The target is BolA-like protein.

Target sequence: MSVARGVYSARIREKLTQALNPSRLVLIDESHKHAGHREDSGLGETHFRLEIVSSSFEGERLVARHRKVYDILKEELEERVHALSLSTRTPEEAPEEAPEEAPKEAPQKGTE

Starting minibinder: MREKYEELQRKMNAILDKPNPLIEEMKEALREAISFSEGPSKEMAKELLEWLEEAEEKNGGSPNLTPIQLNLFRSAFEEFMRKAFESLRRQ

Predicted starting complex, target first:
């Protein structure tokens, strides 16, 4: 009956994970920043920021990547989500995402 | 150069926030961006302009984008702006 808070966030995360198998997926509800969101006792989830790193974007231009995400989330966009702010990268384009073994202190790798 | 991208961002947002945004105004703003951009930023601006031309043709010459097209264009333009500002920061 009632929609629980975070239902669309969970659906979006799940659908993008299944469709794009991303190496990085950040999903942030930014509804509070738009249209003076005021009565959000469970009403947020209208504006999302998404950061997606996925090999599914290889060979695709900027607009094609956005189109792909919009297609995956078509139902959510029709039901509740008014806008998406997307960052769409391939793993090759995002080498600066938090590297798992960041070379912190040693400027040299392999002491030759 | 940052100033030109900041002006572009303001101009495009003003266009997109109108009740009935005109494709021709979006195209003019992108032509300006192409004229002052270099490298990957110029290529992205050309890509957005190309997409607007395709959308205009698909819509039978309509002066406006459909709501879905507008939402998508705004999202793509915002990512273009972020990448352009990132490129300036690396310099």
């Amino acid at each position: 009956m009632s929609v629980a808070r975070g239902v669309y966030s969970a659906r979006i995360r799940e659908k993008l994970t299944q469709a794009l198998n991303p190496s990085r997926l950040v999903l942030i509800d930014e509804s509070h920043k738009h249209a003076g969101h005021r009565e959000d006792s469970g009403l947020g989830e209208t504006h999302f920021r998404l950061e997606i790193v996925s090999s599914s974007f290889e060979g695709e231009r900027l607009v094609a990547r956005h189109r792909k995400v919009y297609d995956i989330l078509k139902e959510e966009l029709e039901e509740r989500v008014h806008a998406l702010s997307l960052s769409t990268r391939t793993p090759e384009e995002a080498p600066e995402e938090a590297p798992e073994e960041a070379p912190k202190e040693a400027p040299q790798k392999g002491t030759e | 150069m940052r100033e030109k991208y900041e002006e572009l961002q303001r101009k495009m947002n003003a266009i997109l926030d109108k009740p009935n945004p005109l494709i021709e105004e979006m195209k003019e703003a992108l032509r300006e961006a192409i004229s002052f951009s270099e490298g990957p930023s110029k290529e992205m601006a050309k890509e957005l302009l190309e997409w607007l031309e395709e959308a205009e043709e698909k819509n039978g010459g309509s002066p406006n984008l459909t709501p879905i097209q507008l939402n998508l264009f705004r999202s793509a333009f915002e990512e273009f702006m972020r990448k352009a500002f990132e490129s300036l920061r690396r310099q």

Every structure and outcome here is a computer prediction, and no binding has been measured.

We begin by changing the binder's serine 75 to glutamine, in its fourth helix, and the variant underperforms badly in silico against its parent, the starting design. Ser75 rests against the target's Tyr70 and hydrogen bonds to its His66 and the backbone of its Leu84. With glutamine, the binder cannot be placed reliably, which suggests that the longer side chain does not fit this niche.

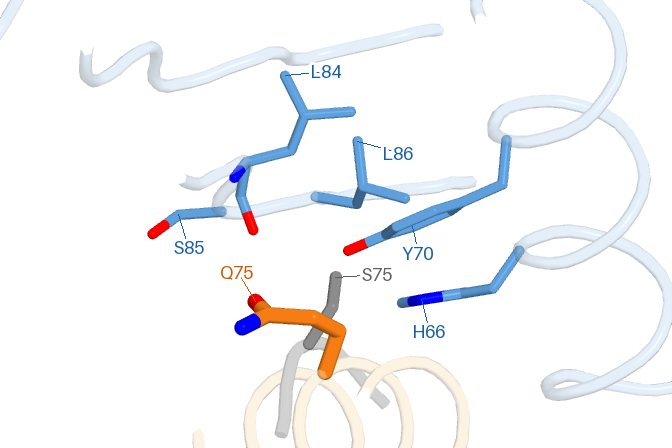
Serine 75 to glutamine, with the old side chain gray, the new one orange, and target residues, including His66, Tyr70 and Leu84, blue. Only one of the repeated predictions is pictured each time, with dashes for its possible hydrogen bonds; the text counts only contacts that most of the models share.

On the binder's third helix, changing glutamate 47 to leucine is predicted to impair binding severely. Glu47 lies against the target's Arg61 and Leu62 and hydrogen bonds to the target backbone at Leu62 and Val63. A leucine side chain cannot make such bonds, which may be why no convincing complex emerges.

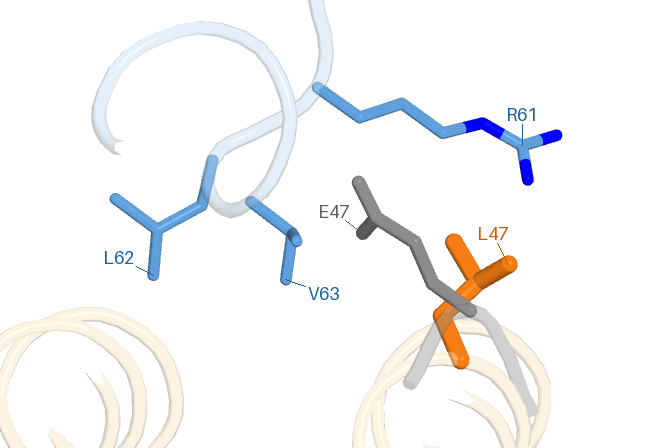
Glutamate 47 to leucine, with the target's Arg61, Leu62 and Val63.

Changing glutamate 47 to serine also underperforms in silico, though less drastically. Serine only grazes the target's Arg61 and Val63. It is polar, but presumably too short to reach the backbone that glutamate holds.

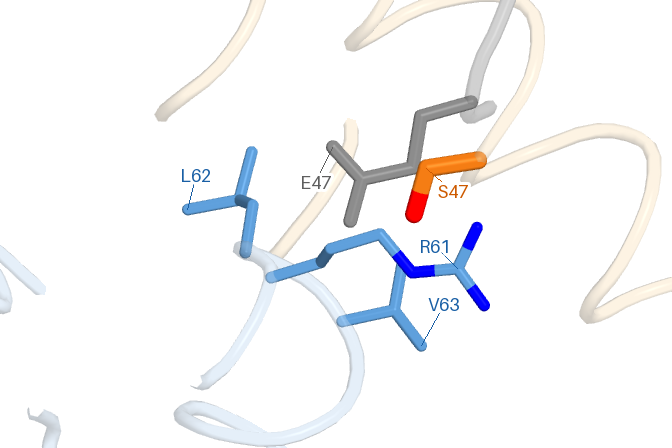
Glutamate 47 to serine, beside target residues Arg61, Leu62 and Val63.

With glutamate 47 to phenylalanine, predicted binding is greatly impaired. There is no trustworthy arrangement from which to read new contacts, but a bulky ring with no hydrogen-bond acceptor seems a poor substitute for a carboxylate facing backbone amides.

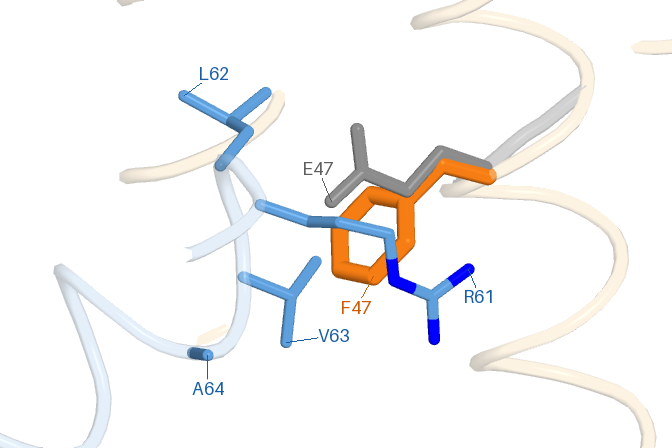
Glutamate 47 to phenylalanine, overlaid on the parent's pose, with target residues Arg61 through Ala64.

Back on the fourth helix, we change asparagine 71 to methionine, and this variant outperforms the parent in silico. Asn71 touches the target's Tyr70 and hydrogen bonds to it through both side chain and backbone. Methionine gives up the side-chain bond, keeps the rest, and reaches the target's His82, while the binder's Ser75 gains its own bond to Tyr70. A long, flexible, nonpolar chain seems well suited to spanning these two rings. This variant becomes the parent.

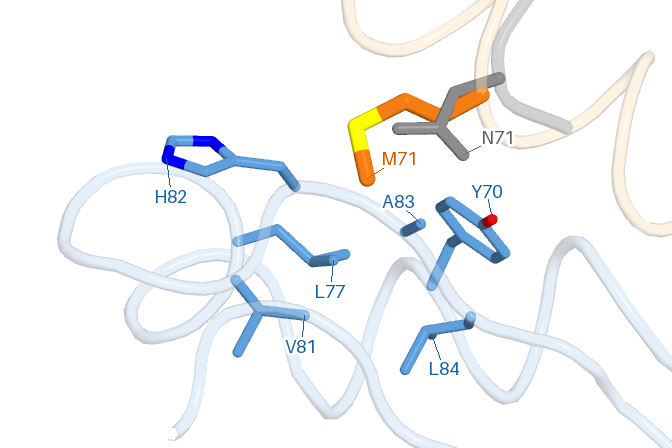
Asparagine 71 to methionine, with target residues including Tyr70, Leu77 and His82.

Further along that helix, glutamate 79 to histidine is predicted to impair binding sharply. Glu79 nestles against the target's Leu62 and Ser87 and hydrogen bonds to its His66 and to both the side chain and backbone of its Thr88. Histidine retains only the Leu62 contact and the backbone bond. Elsewhere, the binder's Glu50 loses its salt bridge to the target's Arg61, and the binder's Ala76 leaves His66. The ring apparently cannot serve all of the carboxylate's partners.

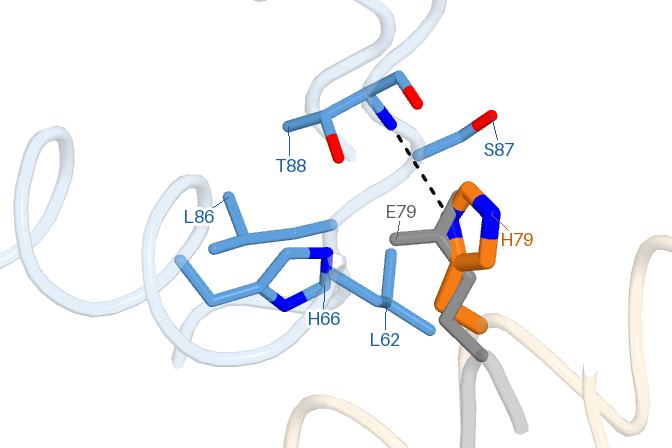
Glutamate 79 to histidine, with the target's Leu62, His66, Ser87 and Thr88.

What about glutamate 79 to glutamine? It underperforms the parent in silico. Glutamine preserves the packing and hydrogen bonds, and a like-charge pairing between the binder's Lys83 and the target's Arg65 even disappears, so the contacts do not explain the result. Perhaps a charged carboxylate accepts stronger hydrogen bonds here than a neutral amide.

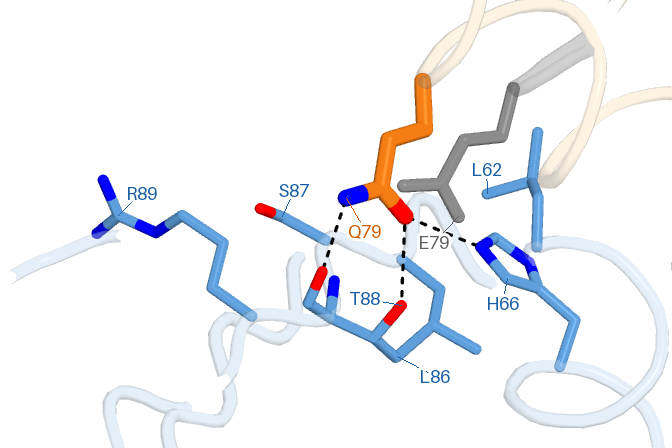
Glutamate 79 to glutamine, among target residues including His66, Thr88 and Arg89.

In the third helix, the edit of lysine 58 to tryptophan is predicted to impair binding. Lys58 sits near the target's Arg67, positive beside positive. Tryptophan removes that pairing but finds no lasting contact of its own, and the binder's Glu47 loses the salt bridge it makes to the target's Arg61 in this parent. That indirect loss may outweigh any relief from repulsion.

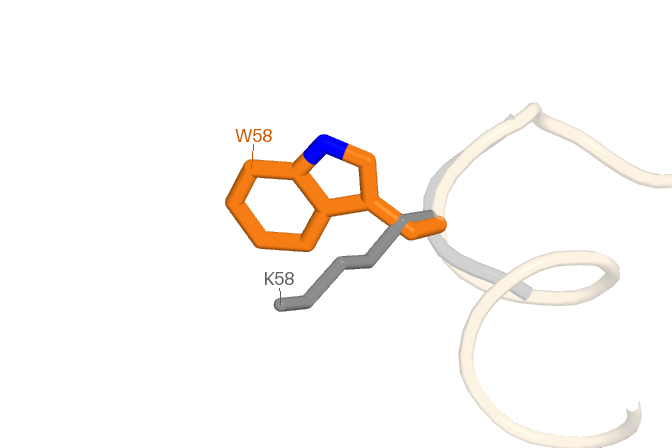
Lysine 58 to tryptophan, with the parent overlaid on the variant's pose and no target residue near enough to draw.

Next we take glutamate 79 to serine, which underperforms by a wide margin in silico. Serine still touches the target's Leu62, but the Ser87 contact and all the hydrogen bonds to His66 and Thr88 are gone. As at binder position 47, polarity without reach appears insufficient.

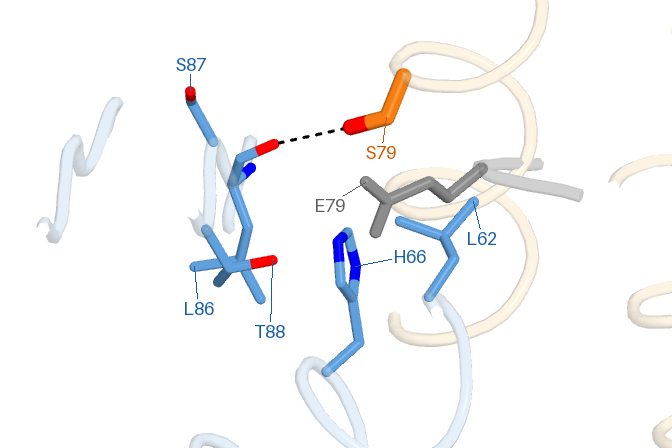
Glutamate 79 to serine, with target residues Leu62, His66, Ser87 and Thr88.

Changing methionine 71 to isoleucine strongly impairs predicted binding. Isoleucine stays against the target's Tyr70 but loses the backbone hydrogen bond to it and the contact with His82, and the binder's neighbouring Leu72 comes away from the target's His66. Being nonpolar is evidently not enough: a shorter chain, branched near the backbone, probably cannot lie as methionine does.

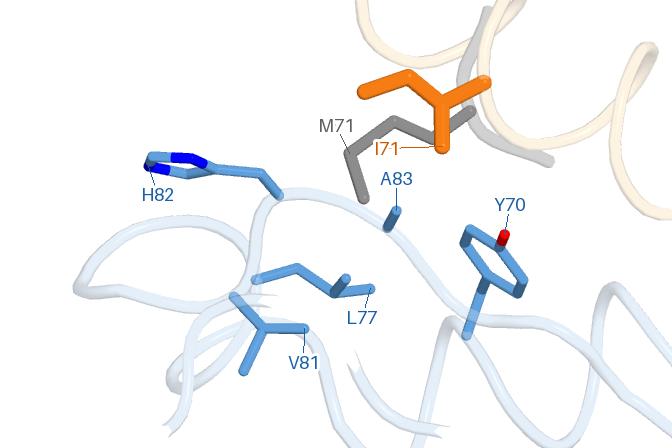
Methionine 71 to isoleucine, with the target's Tyr70, Leu77 and His82.

One residue along, we change leucine 72 to serine, and the variant underperforms heavily in silico. Leu72 covers His66, Arg67 and Tyr70 on a target helix, whereas serine meets only Arg67. The binder's Ser75, Ala76 and Glu79 pick up some packing, but its Glu47 and Met71 both lose part of their hold. Leucine's nonpolar bulk may help seat the whole interface.

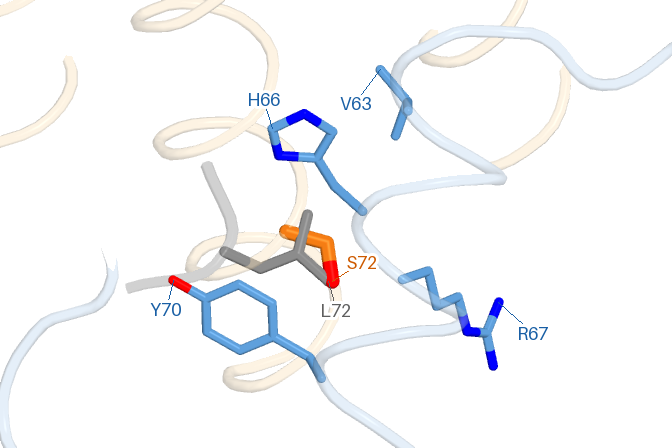
Leucine 72 to serine, with target residues Val63, His66, Arg67 and Tyr70.

Returning to the third helix, glutamate 47 to glutamine is expected to impair binding. In this parent, Glu47 lies along the target's Arg61, Leu62 and Val63, forms a salt bridge with Arg61, and hydrogen bonds to the backbone of Leu62, Val63 and Ala64. Glutamine merely leans on Arg61. Other contacts shift too: the binder's Glu54 pairs with Arg61, while its Met71 leaves the target's His82. Since the two side chains are similar in size, charge is the likely difference, as exposed amides at the start of a helix welcome a negative group.

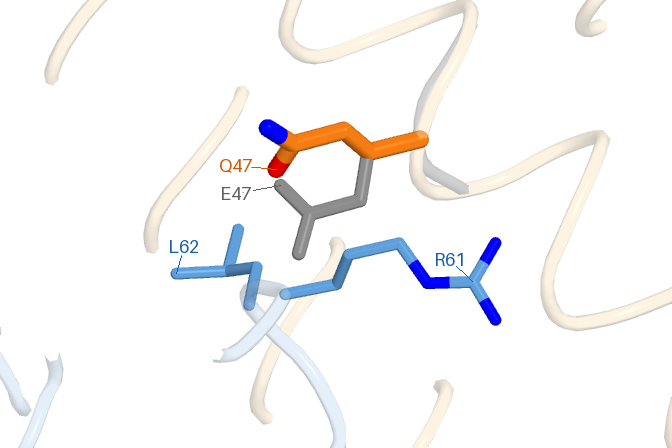
Glutamate 47 to glutamine, with the parent overlaid on the variant's pose beside the target's Arg61 and Leu62.

A turn further along, changing tryptophan 51 to tyrosine is predicted to improve binding. Trp51 contacts only the target's Val63. Tyrosine keeps that contact and adds the target's Arg67, and the binder's Leu48 now settles against the target's Leu62. The smaller ring may let the helices nest more closely. This variant, carrying both Met71 and Tyr51, becomes the parent.

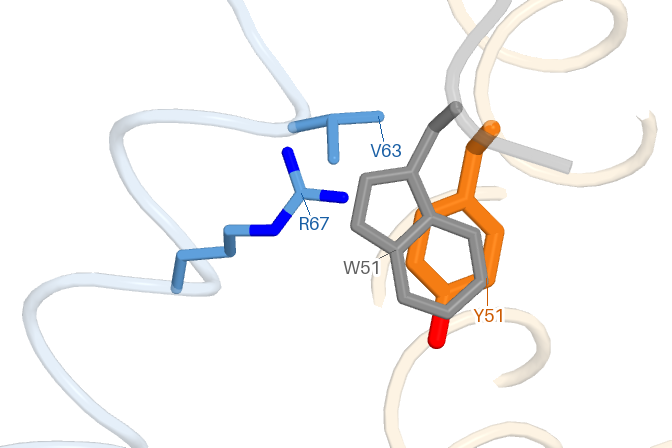
Tryptophan 51 to tyrosine, with the target's Val63 and Arg67.

On this parent we revisit glutamate 79 to histidine, and again it underperforms markedly in silico. Histidine touches the target's Leu62, His66 and Thr88 but makes none of glutamate's hydrogen bonds, and the binder's Glu47, Leu48 and Ala76 also lose contacts. Filling the space does not seem to replace the polar network.

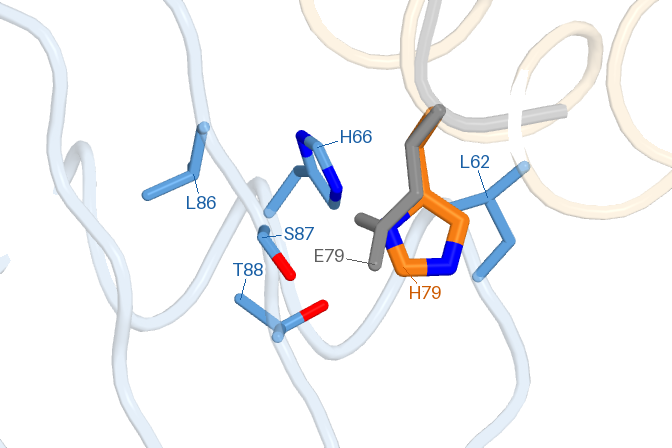
Glutamate 79 to histidine in the Tyr51 parent, with target residues Leu62, His66 and Thr88.

Changing glutamate 50 to tryptophan, in the third helix, leaves predicted binding essentially unchanged. The salt bridge to the target's Arg61 gives way to a glancing touch, and the binder's Glu47 loses some of its contacts with the target's Leu62 and Val63. The contacts do not show why these losses cost so little. The parent stays.

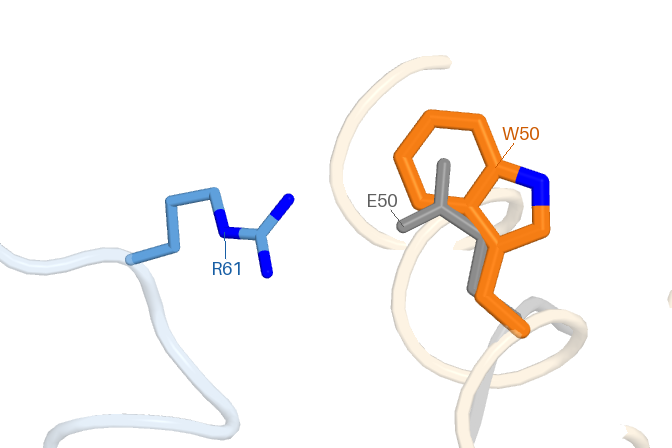
Glutamate 50 to tryptophan, beside the target's Arg61.

The variant changing glutamate 47 to methionine underperforms in silico. Methionine preserves the packing against the target's Arg61, Leu62 and Val63, but not the salt bridge or backbone hydrogen bonds. The binder's Met44 and Leu48 also part from Leu62, and its Glu54 loses a salt bridge to the target's Arg67. A flexible chain can apparently occupy glutamate's space without doing its polar work.

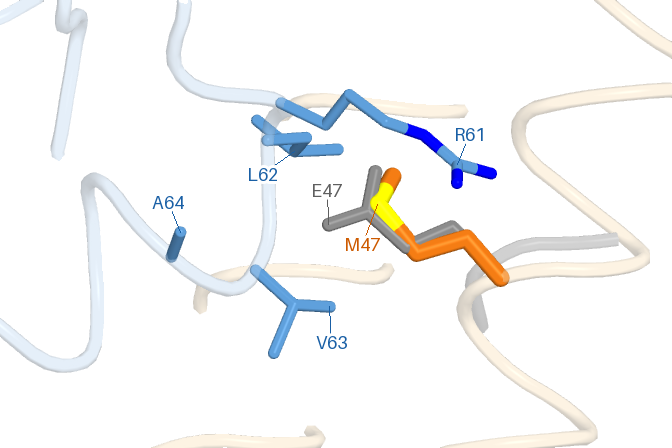
Glutamate 47 to methionine, with target residues Arg61 through Ala64.

The best design therefore carries two edits, asparagine 71 to methionine and tryptophan 51 to tyrosine. It far outperforms the starting design in silico, and its interface is predicted with confidence.

Final sequence: MREKYEELQRKMNAILDKPNPLIEEMKEALREAISFSEGPSKEMAKELLEYLEEAEEKNGGSPNLTPIQLMLFRSAFEEFMRKAFESLRRQ

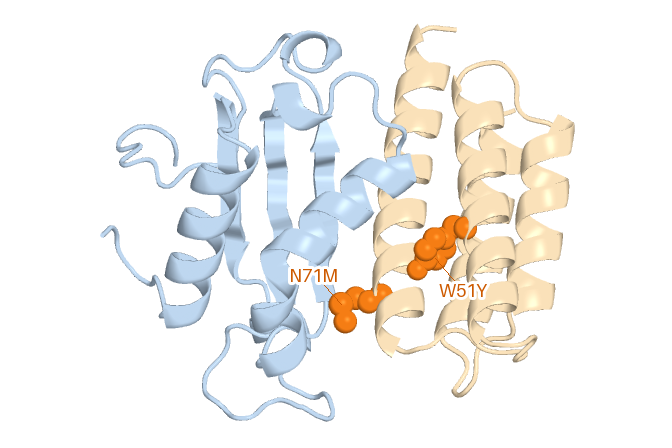
The whole final complex, with the target pale blue, the binder pale orange, and the side chains that differ from the start as orange spheres.

So what does this target want from a binder? The predictions favor two glutamate anchors. The binder's Glu47 meets the target backbone from Leu62 to Ala64 and pairs with Arg61, while its Glu79 links the target's His66 and Thr88. Both sites seem to need reach and negative charge together, since every replacement tried, even glutamine, is predicted to impair binding.

Around the target's His66 and Tyr70, the predictions favor a small polar serine at binder position 75, a bulky leucine at 72, and a flexible methionine at 71 that extends to the target's His82. At binder position 51, they prefer tyrosine to tryptophan against the target's Val63 and Arg67. Binder position 50 looks more forgiving, though only tryptophan is tested there.

They argue against shortening or neutralizing either anchor, especially with leucine or phenylalanine at 47 and histidine or serine at 79. They also disfavor glutamine at 75, serine at 72, branched isoleucine at 71, and trading the like charge at 58 for a tryptophan that finds nothing to hold.